# Designing a minibinder against a MarR family regulator

The chosen site on this Desulfatibacillum DNA-binding transcriptional regulator, a MarR family protein, mixes oily side chains with arginines and polar amides. A binder must cover the nonpolar surface while giving nearby polar groups partners to replace the water it displaces.

Target sequence (possibly one domain of the protein): MEEEYPHPKYFLALLTFQAARNLISYYNRELEPMGLTGAQANALGILFRKKNLSLGEFAARAGIGKAAAVSMIHRLTETGFVTAVPDPNDARKNIINVTDKAIKVIAPAMEIVRHLESTVEEALGEDVLKTLVDALKVIRNLEF

Starting binder, 70 residues: MKLDKKKFEKMDENELSNAILEYFEEHPDPEFSFKGMFGFMSLATEADAAGYTDKEQKELFTKFYEKAVQ

Modelled complex:
């Protein structure tokens, strides 16, 4: 008797990843003229809303590992979007802030975000989108 | 090897990502399939978090695939 190899009922991890990549691809395409990826624009938004973050505080707010945060901040520093200077209250760590270059692109970048969300809302309807957002927040916080 | 390097050159990073996942998803060996899919998803997630550009991600994804299939 042949048995089919077990597989996930919904392929939830794969579908979530593919959906996220589709949205990220849109952000990357639209932000490319500004010299940014979607992930980089998100990082700038975090740093714009909260000044003087340490690297660890930035990593926590961005929901990423410390090594990824080091790479992100290094790349944004090299391209002139952020600065990292010694914390005047603790010279052993740096504080991170956006530059004027970053400030000039934040408003256009937010319009790209608004358009994506409006497009998704038009496709799904407001009630379905709200349900999806709530479900994604639950999944994000689950413990396994 | 199902995916041809010249096709990768024409793909953007999202198209390449989907093509790589499809290759692993359709592979008949379930251990190789799952290891490839989850390994790739982890790589792509970390590259985004680390601030890799689209060009850098495309190069990284191409290298991941080539190493996996040798």
């Amino acid at each position: 008797m042949e048995e089919e190899y077990p597989h996930p009922k919904y392929f939830l991890a794969l579908l979530t990843f593919q959906a996220a990549r589709n949205l990220i691809s849109y952000y990357n395409r639209e932000l490319e003229p500004m010299g940014l990826t979607g992930a980089q624009a998100n990082a700038l938004g975090i740093l714009f809303r909260k000044k003087n973050l340490s690297l660890g505080e930035f990593a926590a707010r961005a929901g990423i590992g410390k090594a990824a945060a080091v790479s992100m901040i290094h790349r944004l520093t090299e391209t002139g979007f952020v600065t990292a200077v010694p914390d005047p209250n603790d010279a052993r760590k740096n504080i991170i802030n956006v530059t004027d270059k970053a400030i000039k692109v934040i408003a256009p970048a937010m319009e790209i975000v608004r358009h994506l969300e409006s497009t998704v809302e038009e496709a799904l309807g407001e009630d379905v989108l709200k349900t999806l957002v709530d479900a994604l927040k639950v999944i994000r916080n689950l413990e396994f | 090897m199902k995916l041809d390097k010249k096709k990768f050159e024409k793909m953007d990073e999202n198209e390449l990502s989907n093509a790589i996942l499809e290759y692993f998803e359709e592979h008949p060996d379930p251990e190789f399939s799952f290891k490839g899919m989850f390994g790739f998803m982890s790589l792509a997630t970390e590259a985004d978090a680390a601030g890799y550009t689209d060009k850098e991600q495309k190069e990284l994804f191409t290298k991941f695939y080539e190493k996996a299939v040798q």

All structures and binding effects here are computed predictions, with nothing measured experimentally. Each variant is built from, and compared with, the best design so far, called the incumbent. Replacements are always in the binder.

## The central helix contacts and their surroundings

Problem: Ser17, in binder helix 2, only grazes target Phe17 and Arg21. What does p.Ser17Phe do?

Solution: Predicted binding is reduced. The variant has no reliable modelled pose, so crowding by the ring is only a possible explanation.

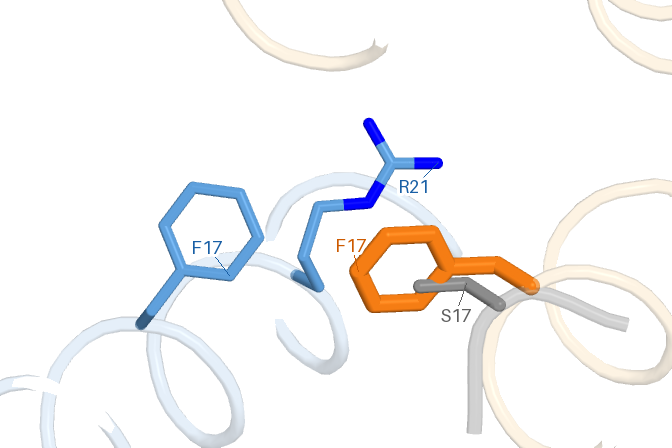
The p.Ser17Phe replacement near target Phe17 and Arg21, with the old side chain gray, the new one orange and target residues blue, as in all close-ups. These views use one predicted model apiece and draw its polar contacts as dashes; a bond that most other predictions lack is treated as absent in the text.

Problem: Binder Met41 packs against target Leu14 and Phe17, and binder Tyr52 against target Arg75. Binder Glu13 and Phe61 brush target Arg21. How does p.Glu13Arg + p.Met41Ile + p.Tyr52Glu + p.Phe61Trp fare?

Solution: It scores far below the incumbent. No dependable pose emerges, and the blame cannot be divided among the replacements.

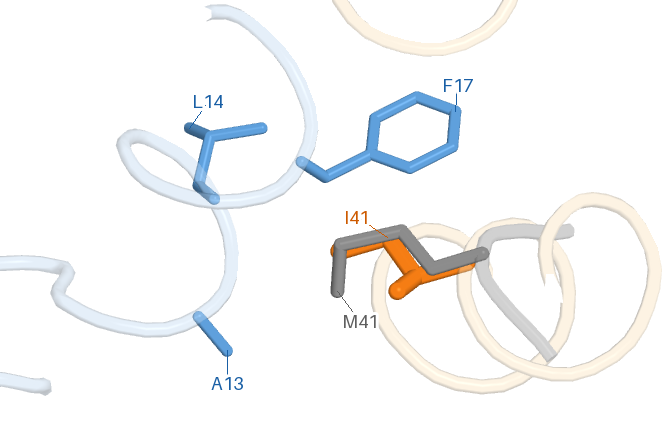
The p.Met41Ile replacement with target Ala13, Leu14 and Phe17.

Problem: Binder Leu21, in helix 2, rests on target Leu14 and Phe17. What follows from p.Leu21Trp?

Solution: The predicted effect is negative, and the binder's placement becomes uncertain. Tryptophan suits an oily patch chemically but may be too large here.

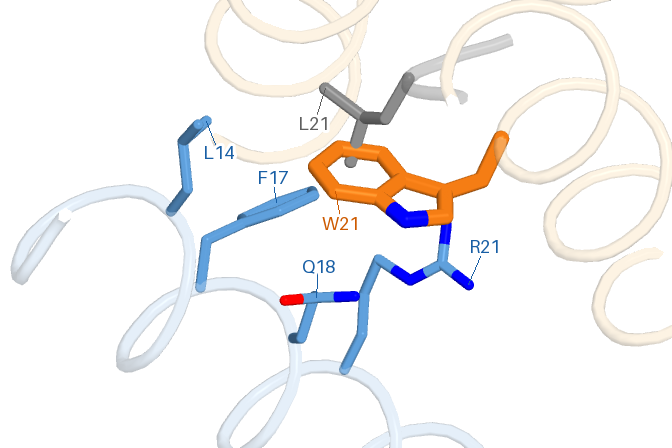
The p.Leu21Trp replacement with target Leu14, Phe17, Gln18 and Arg21.

Problem: Binder Asn14, Ala44 and Asp48 pack against target Ser25, Phe17 and Ile24 respectively, while binder Asn18 skims target Gln18. What about p.Asn14Lys + p.Asn18Lys + p.Ala44Gln + p.Asp48Ile?

Solution: Predicted binding is reduced, with no trustworthy pose. Added positive charge near target Arg21, or a larger polar group against target Phe17, could be responsible, but neither is isolated.

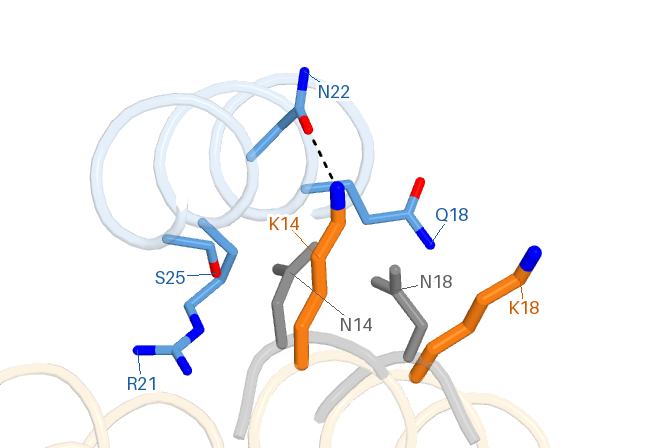
The p.Asn14Lys and p.Asn18Lys replacements with target Gln18, Arg21, Asn22 and Ser25.

## The end of helix 3 and the polar rim

Problem: Binder Ala50 ends helix 3, touching target Ala68 while its backbone hydrogen-bonds to target Ser71, Met72 and Arg75. What is the effect of p.Ala50Ser?

Solution: Predicted binding is improved, and this variant becomes the incumbent. The backbone bonds persist, while packing against target Ala68 drops out. A small hydroxyl may suit these polar surroundings, though no new bond explains the gain.

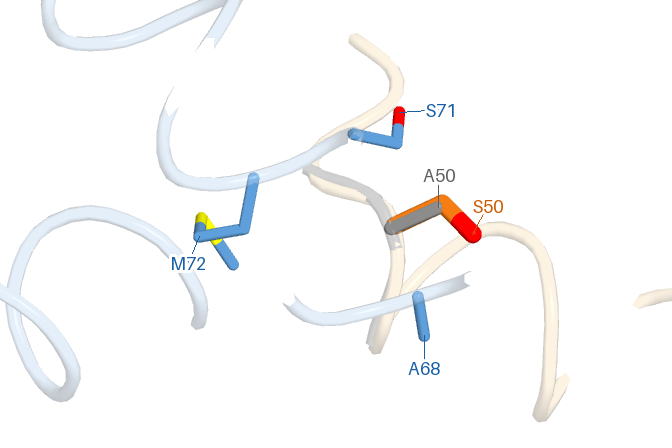
The p.Ala50Ser replacement with target Ala68, Ser71 and Met72.

Problem: In this incumbent, binder Glu13 forms a salt bridge with target Arg21. How does p.Glu13Thr compare?

Solution: It scores above the incumbent and is carried forward. Thr13 makes only glancing contact with target Arg21. The contacts do not explain the gain, but this salt bridge appears dispensable.

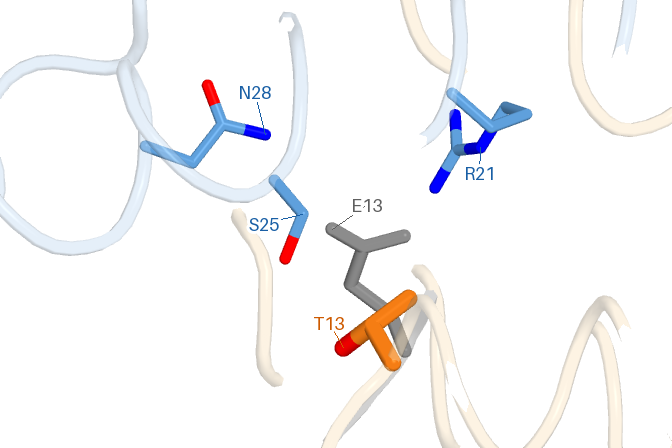
The p.Glu13Thr replacement with target Arg21, Ser25 and Asn28.

## Along helix 3 and the nonpolar patch

Problem: Binder Phe34 grazes target Pro6, and binder Phe40 packs against target Phe17. In the binder's following loop, the Gly51 backbone hydrogen-bonds to target Gln40 and Tyr52 lies against target Arg75. What comes of p.Phe34Leu + p.Phe40Trp + p.Gly51Arg + p.Tyr52Thr?

Solution: The predicted effect is strongly negative, leaving no credible pose. Losing glycine's backbone freedom might contribute, but so might any other replacement.

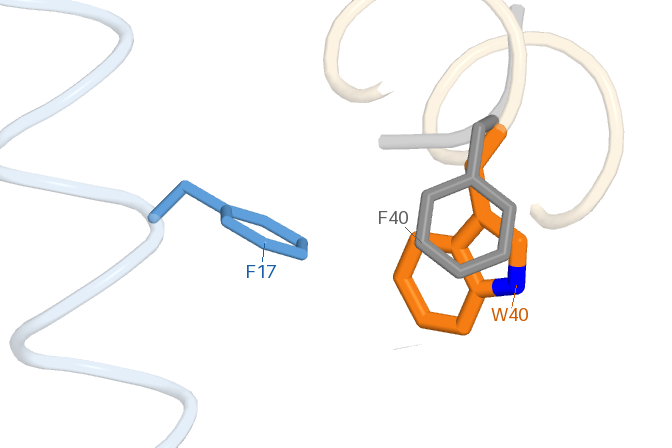
The p.Phe40Trp replacement beside target Phe17.

Problem: Binder Ala49, late in helix 3, packs against target Ile64. What happens with p.Ala49Phe?

Solution: Predicted binding is greatly reduced. Phe49 still touches target Ile64 but finds no additional partner, suggesting a space better fitted to a methyl group than a ring.

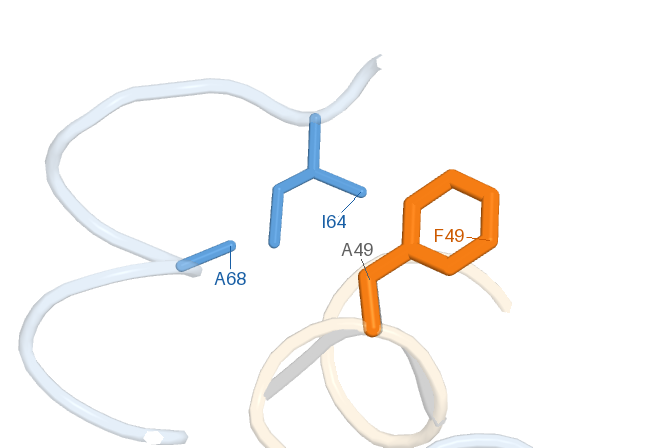
The p.Ala49Phe replacement with target Ile64 and Ala68.

Problem: Binder Phe40 meets target Phe17, one aromatic residue against another. What does p.Phe40Trp do alone?

Solution: The variant scores far below the incumbent. Trp40 keeps that contact, but binder Phe61 loses its packing against target Arg21. The larger ring may displace neighbouring parts of the interface.

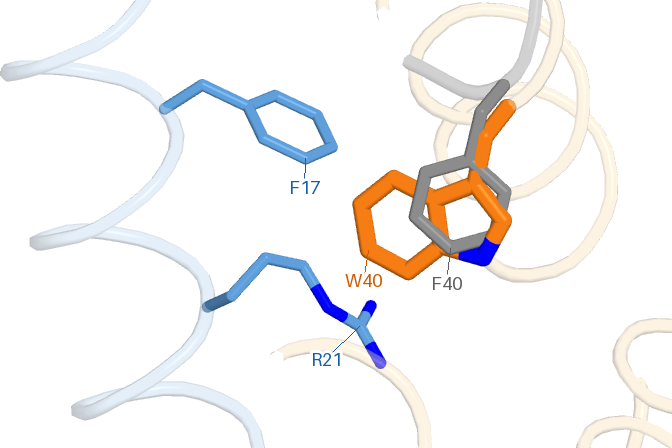
The p.Phe40Trp replacement with target Phe17 and Arg21.

Problem: Binder Phe38 and Glu46 lightly touch target Ala13 and Ala68 respectively, while binder Phe40 and Tyr52 pack against target Phe17 and Arg75. How does p.Phe38Tyr + p.Phe40Trp + p.Glu46His + p.Tyr52Phe perform?

Solution: Predicted binding is sharply reduced, and the pose is unresolved. Trp40 was costly alone, so this says little about its companions.

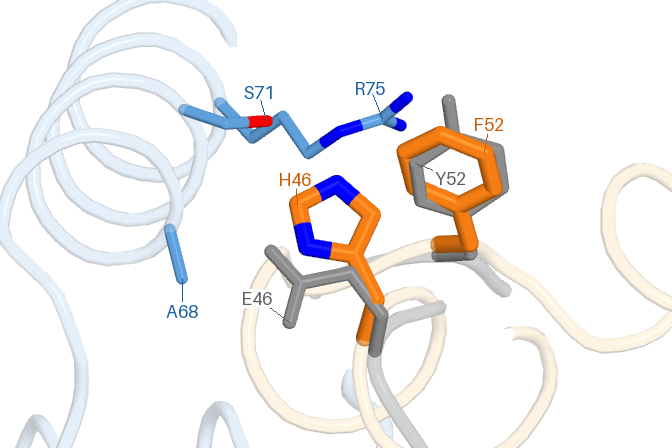
The p.Tyr52Phe and p.Glu46His replacements with target Ala68, Ser71 and Arg75.

Problem: Binder Leu21 still covers target Leu14 and Phe17. What is the result of p.Leu21Val?

Solution: Predicted binding is essentially unchanged, and leucine stays. Val21 reaches both partners. Taken with the tryptophan result, this suggests a position suited to modest aliphatic side chains.

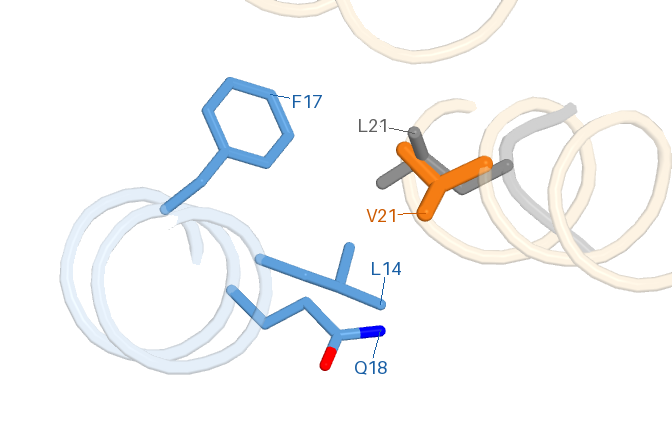
The p.Leu21Val replacement with target Leu14, Phe17 and Gln18.

## Around target Ile24 and Ile64

Problem: Binder Asp48, in helix 3, packs against target Ile24. What does p.Asp48Asn change?

Solution: The predicted effect is positive, giving a new incumbent. Asn48 keeps the contact with nearly the same shape. A neutral amide probably costs less than a carboxylate to shield from water beside isoleucine.

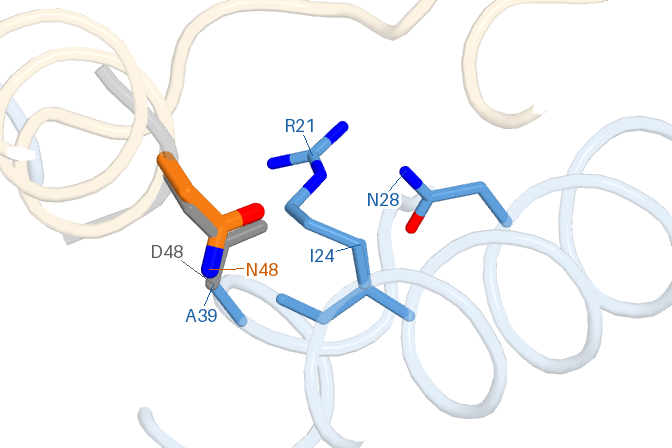
The p.Asp48Asn replacement with target Arg21, Ile24, Asn28 and Ala39.

Problem: Binder Asn18 skims target Gln18, and binder Glu25 skims target Phe11 and Leu14. Binder Met41 packs against target Leu14 and Phe17, and binder Ala49 against target Ile64. Where does p.Asn18Leu + p.Glu25Leu + p.Met41Phe + p.Ala49Trp stand?

Solution: It scores far below the incumbent. Leu18 remains peripheral, Leu25 settles on target Leu14, Phe41 adds target Ala13, and Trp49 adds target Ala39. More contact need not mean better fit. Bulk at binder position 49 is a suspect, given the phenylalanine result.

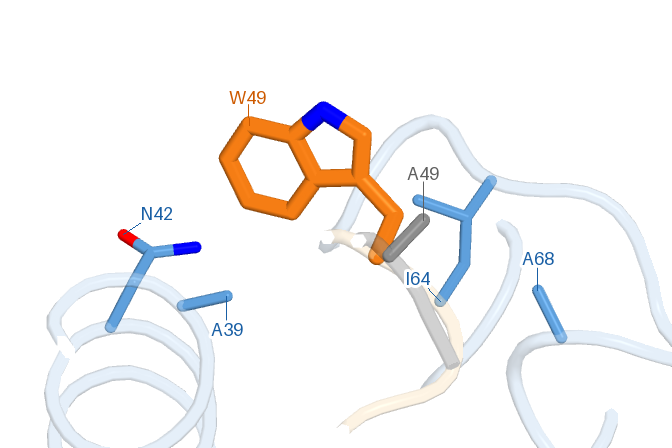
The p.Ala49Trp replacement with target Ala39, Asn42, Ile64 and Ala68.

Problem: Binder Asn48 sits against target Ile24. What is the effect of p.Asn48Gln, one methylene longer?

Solution: Predicted binding is greatly reduced. Gln48 keeps the contact, and hydrogen bonds even appear from the binder's Ser50 backbone to target Arg75 and from binder Asp54 to target Asn28. These contacts do not explain the loss; the longer amide may fit poorly.

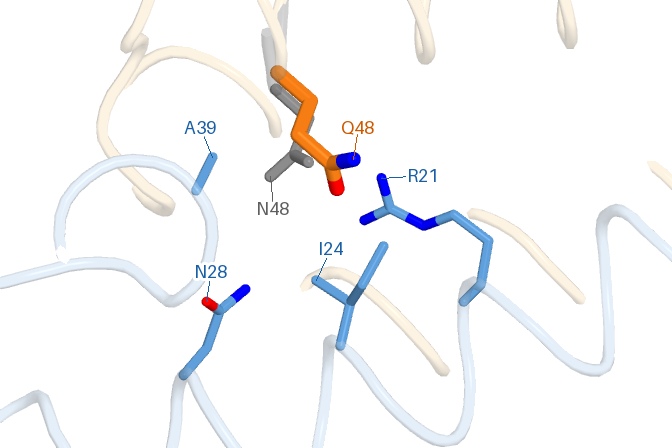
The p.Asn48Gln replacement with target Arg21, Ile24, Asn28 and Ala39.

## The flanks and the loop after helix 3

Problem: Binder Asn14 hydrogen-bonds to target Asn22 and touches target Ser25, while binder Glu25 grazes target Phe11 and Leu14. Binder Pro30 has no steady partner, and binder Gln57 hydrogen-bonds to target Arg21. How does p.Asn14Phe + p.Glu25Leu + p.Pro30Lys + p.Gln57Glu fare?

Solution: Predicted binding is improved, and all four replacements are kept. Phe14 packs against target Arg21 and Asn22, Leu25 against target Phe11, and Lys30 against target Tyr5. Glu57 forms a salt bridge with target Arg21.

Elsewhere, binder Phe34 gains target Tyr5, the hydrogen bonds from binder Ser50 to target Arg75 and binder Asp54 to target Asn28 return, and binder Asn48 loses its packing on target Ile24. Both nonpolar coverage and charge pairing plausibly help, but credit belongs to the set.

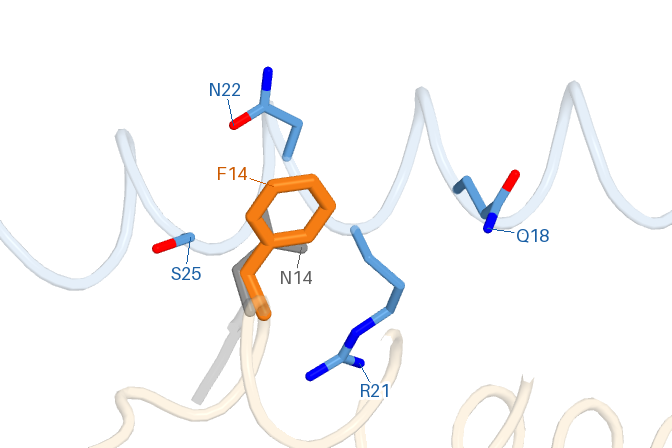
The p.Asn14Phe replacement with target Gln18, Arg21, Asn22 and Ser25.

Problem: Binder Phe38, in helix 3, just brushes target Phe11 and Ala13. What does p.Phe38Lys do?

Solution: The predicted effect is about neutral, and the incumbent stays. Lys38 has no lasting partner, and binder Leu25 and Phe34 lose their packing on target Phe11 and Tyr5 respectively. These edge contacts may contribute little.

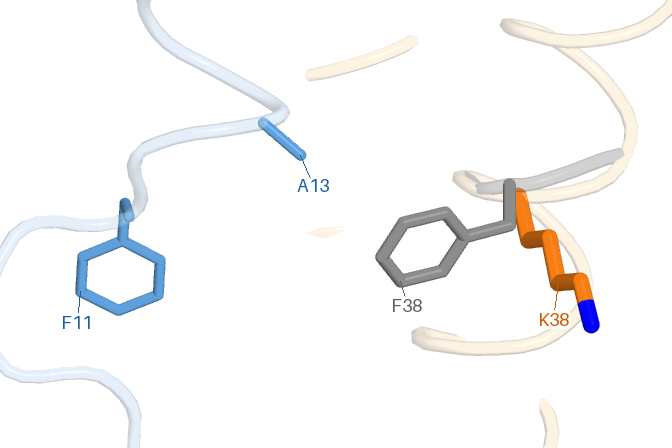
The p.Phe38Lys replacement with target Phe11 and Ala13.

Problem: Binder Phe14 packs against target Arg21 and Asn22, binder Lys30 against target Tyr5, and binder Tyr52 against target Arg75. Binder Lys55 has no regular partner. What follows from p.Phe14Asn + p.Lys30Gly + p.Tyr52Phe + p.Lys55Glu?

Solution: The variant scores far below the incumbent. Asn14 touches target Arg21 and Ser25, Phe52 keeps target Arg75, and Gly30 and Glu55 make no steady contact. Binder Phe34 also loses target Tyr5. Lost packing, a loosened helix or the missing tyrosine hydroxyl could each matter.

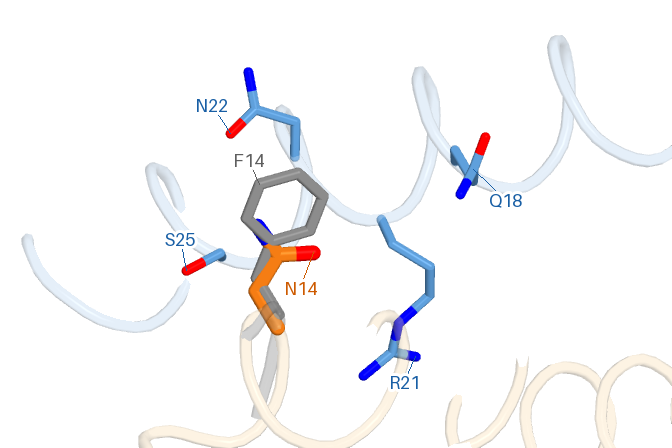
The p.Phe14Asn replacement with target Gln18, Arg21, Asn22 and Ser25.

Problem: Binder Tyr52, in the loop, lies against positively charged target Arg75. What happens with p.Tyr52Glu alone?

Solution: Predicted binding is severely reduced, with no convincing pose. Opposite charge evidently does not substitute for tyrosine, whose size and shape may support the loop's fit.

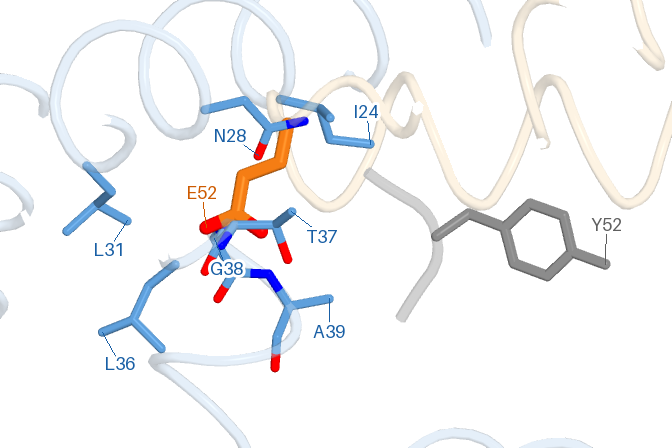
The p.Tyr52Glu variant laid onto the earlier design's pose, with target residues including Ile24, Asn28, Leu31, Leu36 and Thr37.

Problem: Binder Glu26, in helix 2, has no consistent target contact. What does the charge reversal p.Glu26Lys do?

Solution: Predicted binding is practically unchanged, so glutamate remains. Lys26 also finds no partner, as expected for a position away from the interface.

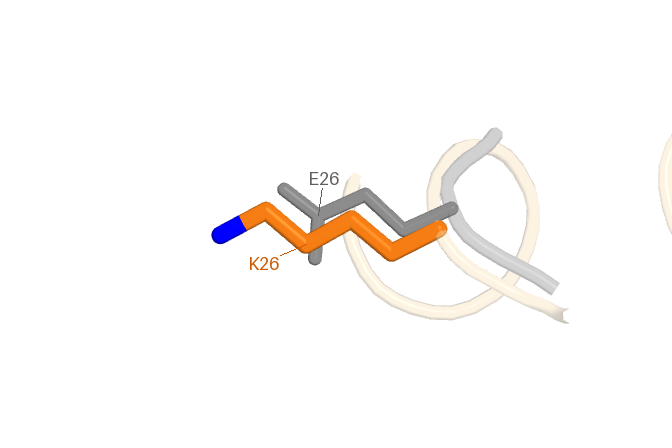
The p.Glu26Lys replacement, with no target residue near enough to draw.

## What this target wants from a binder

The best design carries p.Glu13Thr + p.Asn14Phe + p.Glu25Leu + p.Pro30Lys + p.Asp48Asn + p.Ala50Ser + p.Gln57Glu. It scores far above the start, and its interface is predicted with confidence.

Final binder: MKLDKKKFEKMDTFELSNAILEYFLEHPDKEFSFKGMFGFMSLATEANASGYTDKEEKELFTKFYEKAVQ

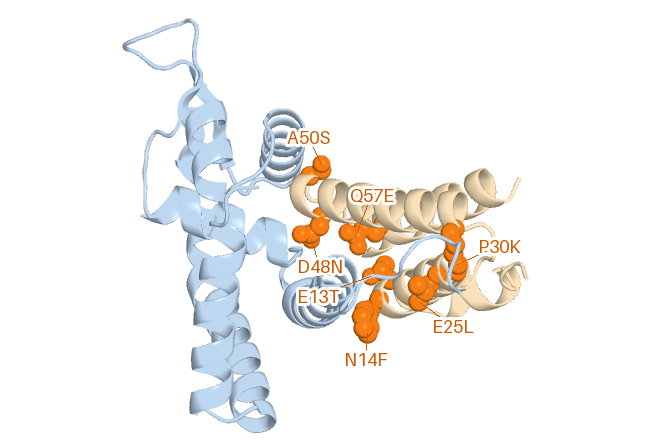
The final complex, with the target pale blue, the binder pale orange and side chains that differ from the start as orange spheres.

The predictions favor a closely fitted nonpolar centre, with binder Leu21, Phe40, Met41 and Ala44 covering target Leu14 and Phe17. Valine also serves at binder position 21. Binder Leu25, Lys30, Phe34 and Met37 extend the interface toward target Tyr5 and Phe11, an edge that seems more forgiving.

Around the end of binder helix 3, they favor a short neutral amide at 48, alanine at 49 against target Ile64, serine at 50 and tyrosine at 52. The backbone of binder Ser50 and Gly51 supplies hydrogen bonds to target Ser71, Met72, Arg75 and Gln40.

At the rim, the favored design has threonine at 13 and meets target Arg21 with binder Phe14, Phe61 and Glu57. Binder Glu56 pairs with target Arg75, and binder Asn18 and Asp54 hydrogen-bond to target Gln18 and Asn28. None of these pairings is tested in isolation.

The predictions argue against phenylalanine at binder positions 17 and 49, tryptophan at 21 and 40, glutamine at 48 and glutamate at 52. On this surface, they favor a side chain that fits the available space over one that simply offers more bulk.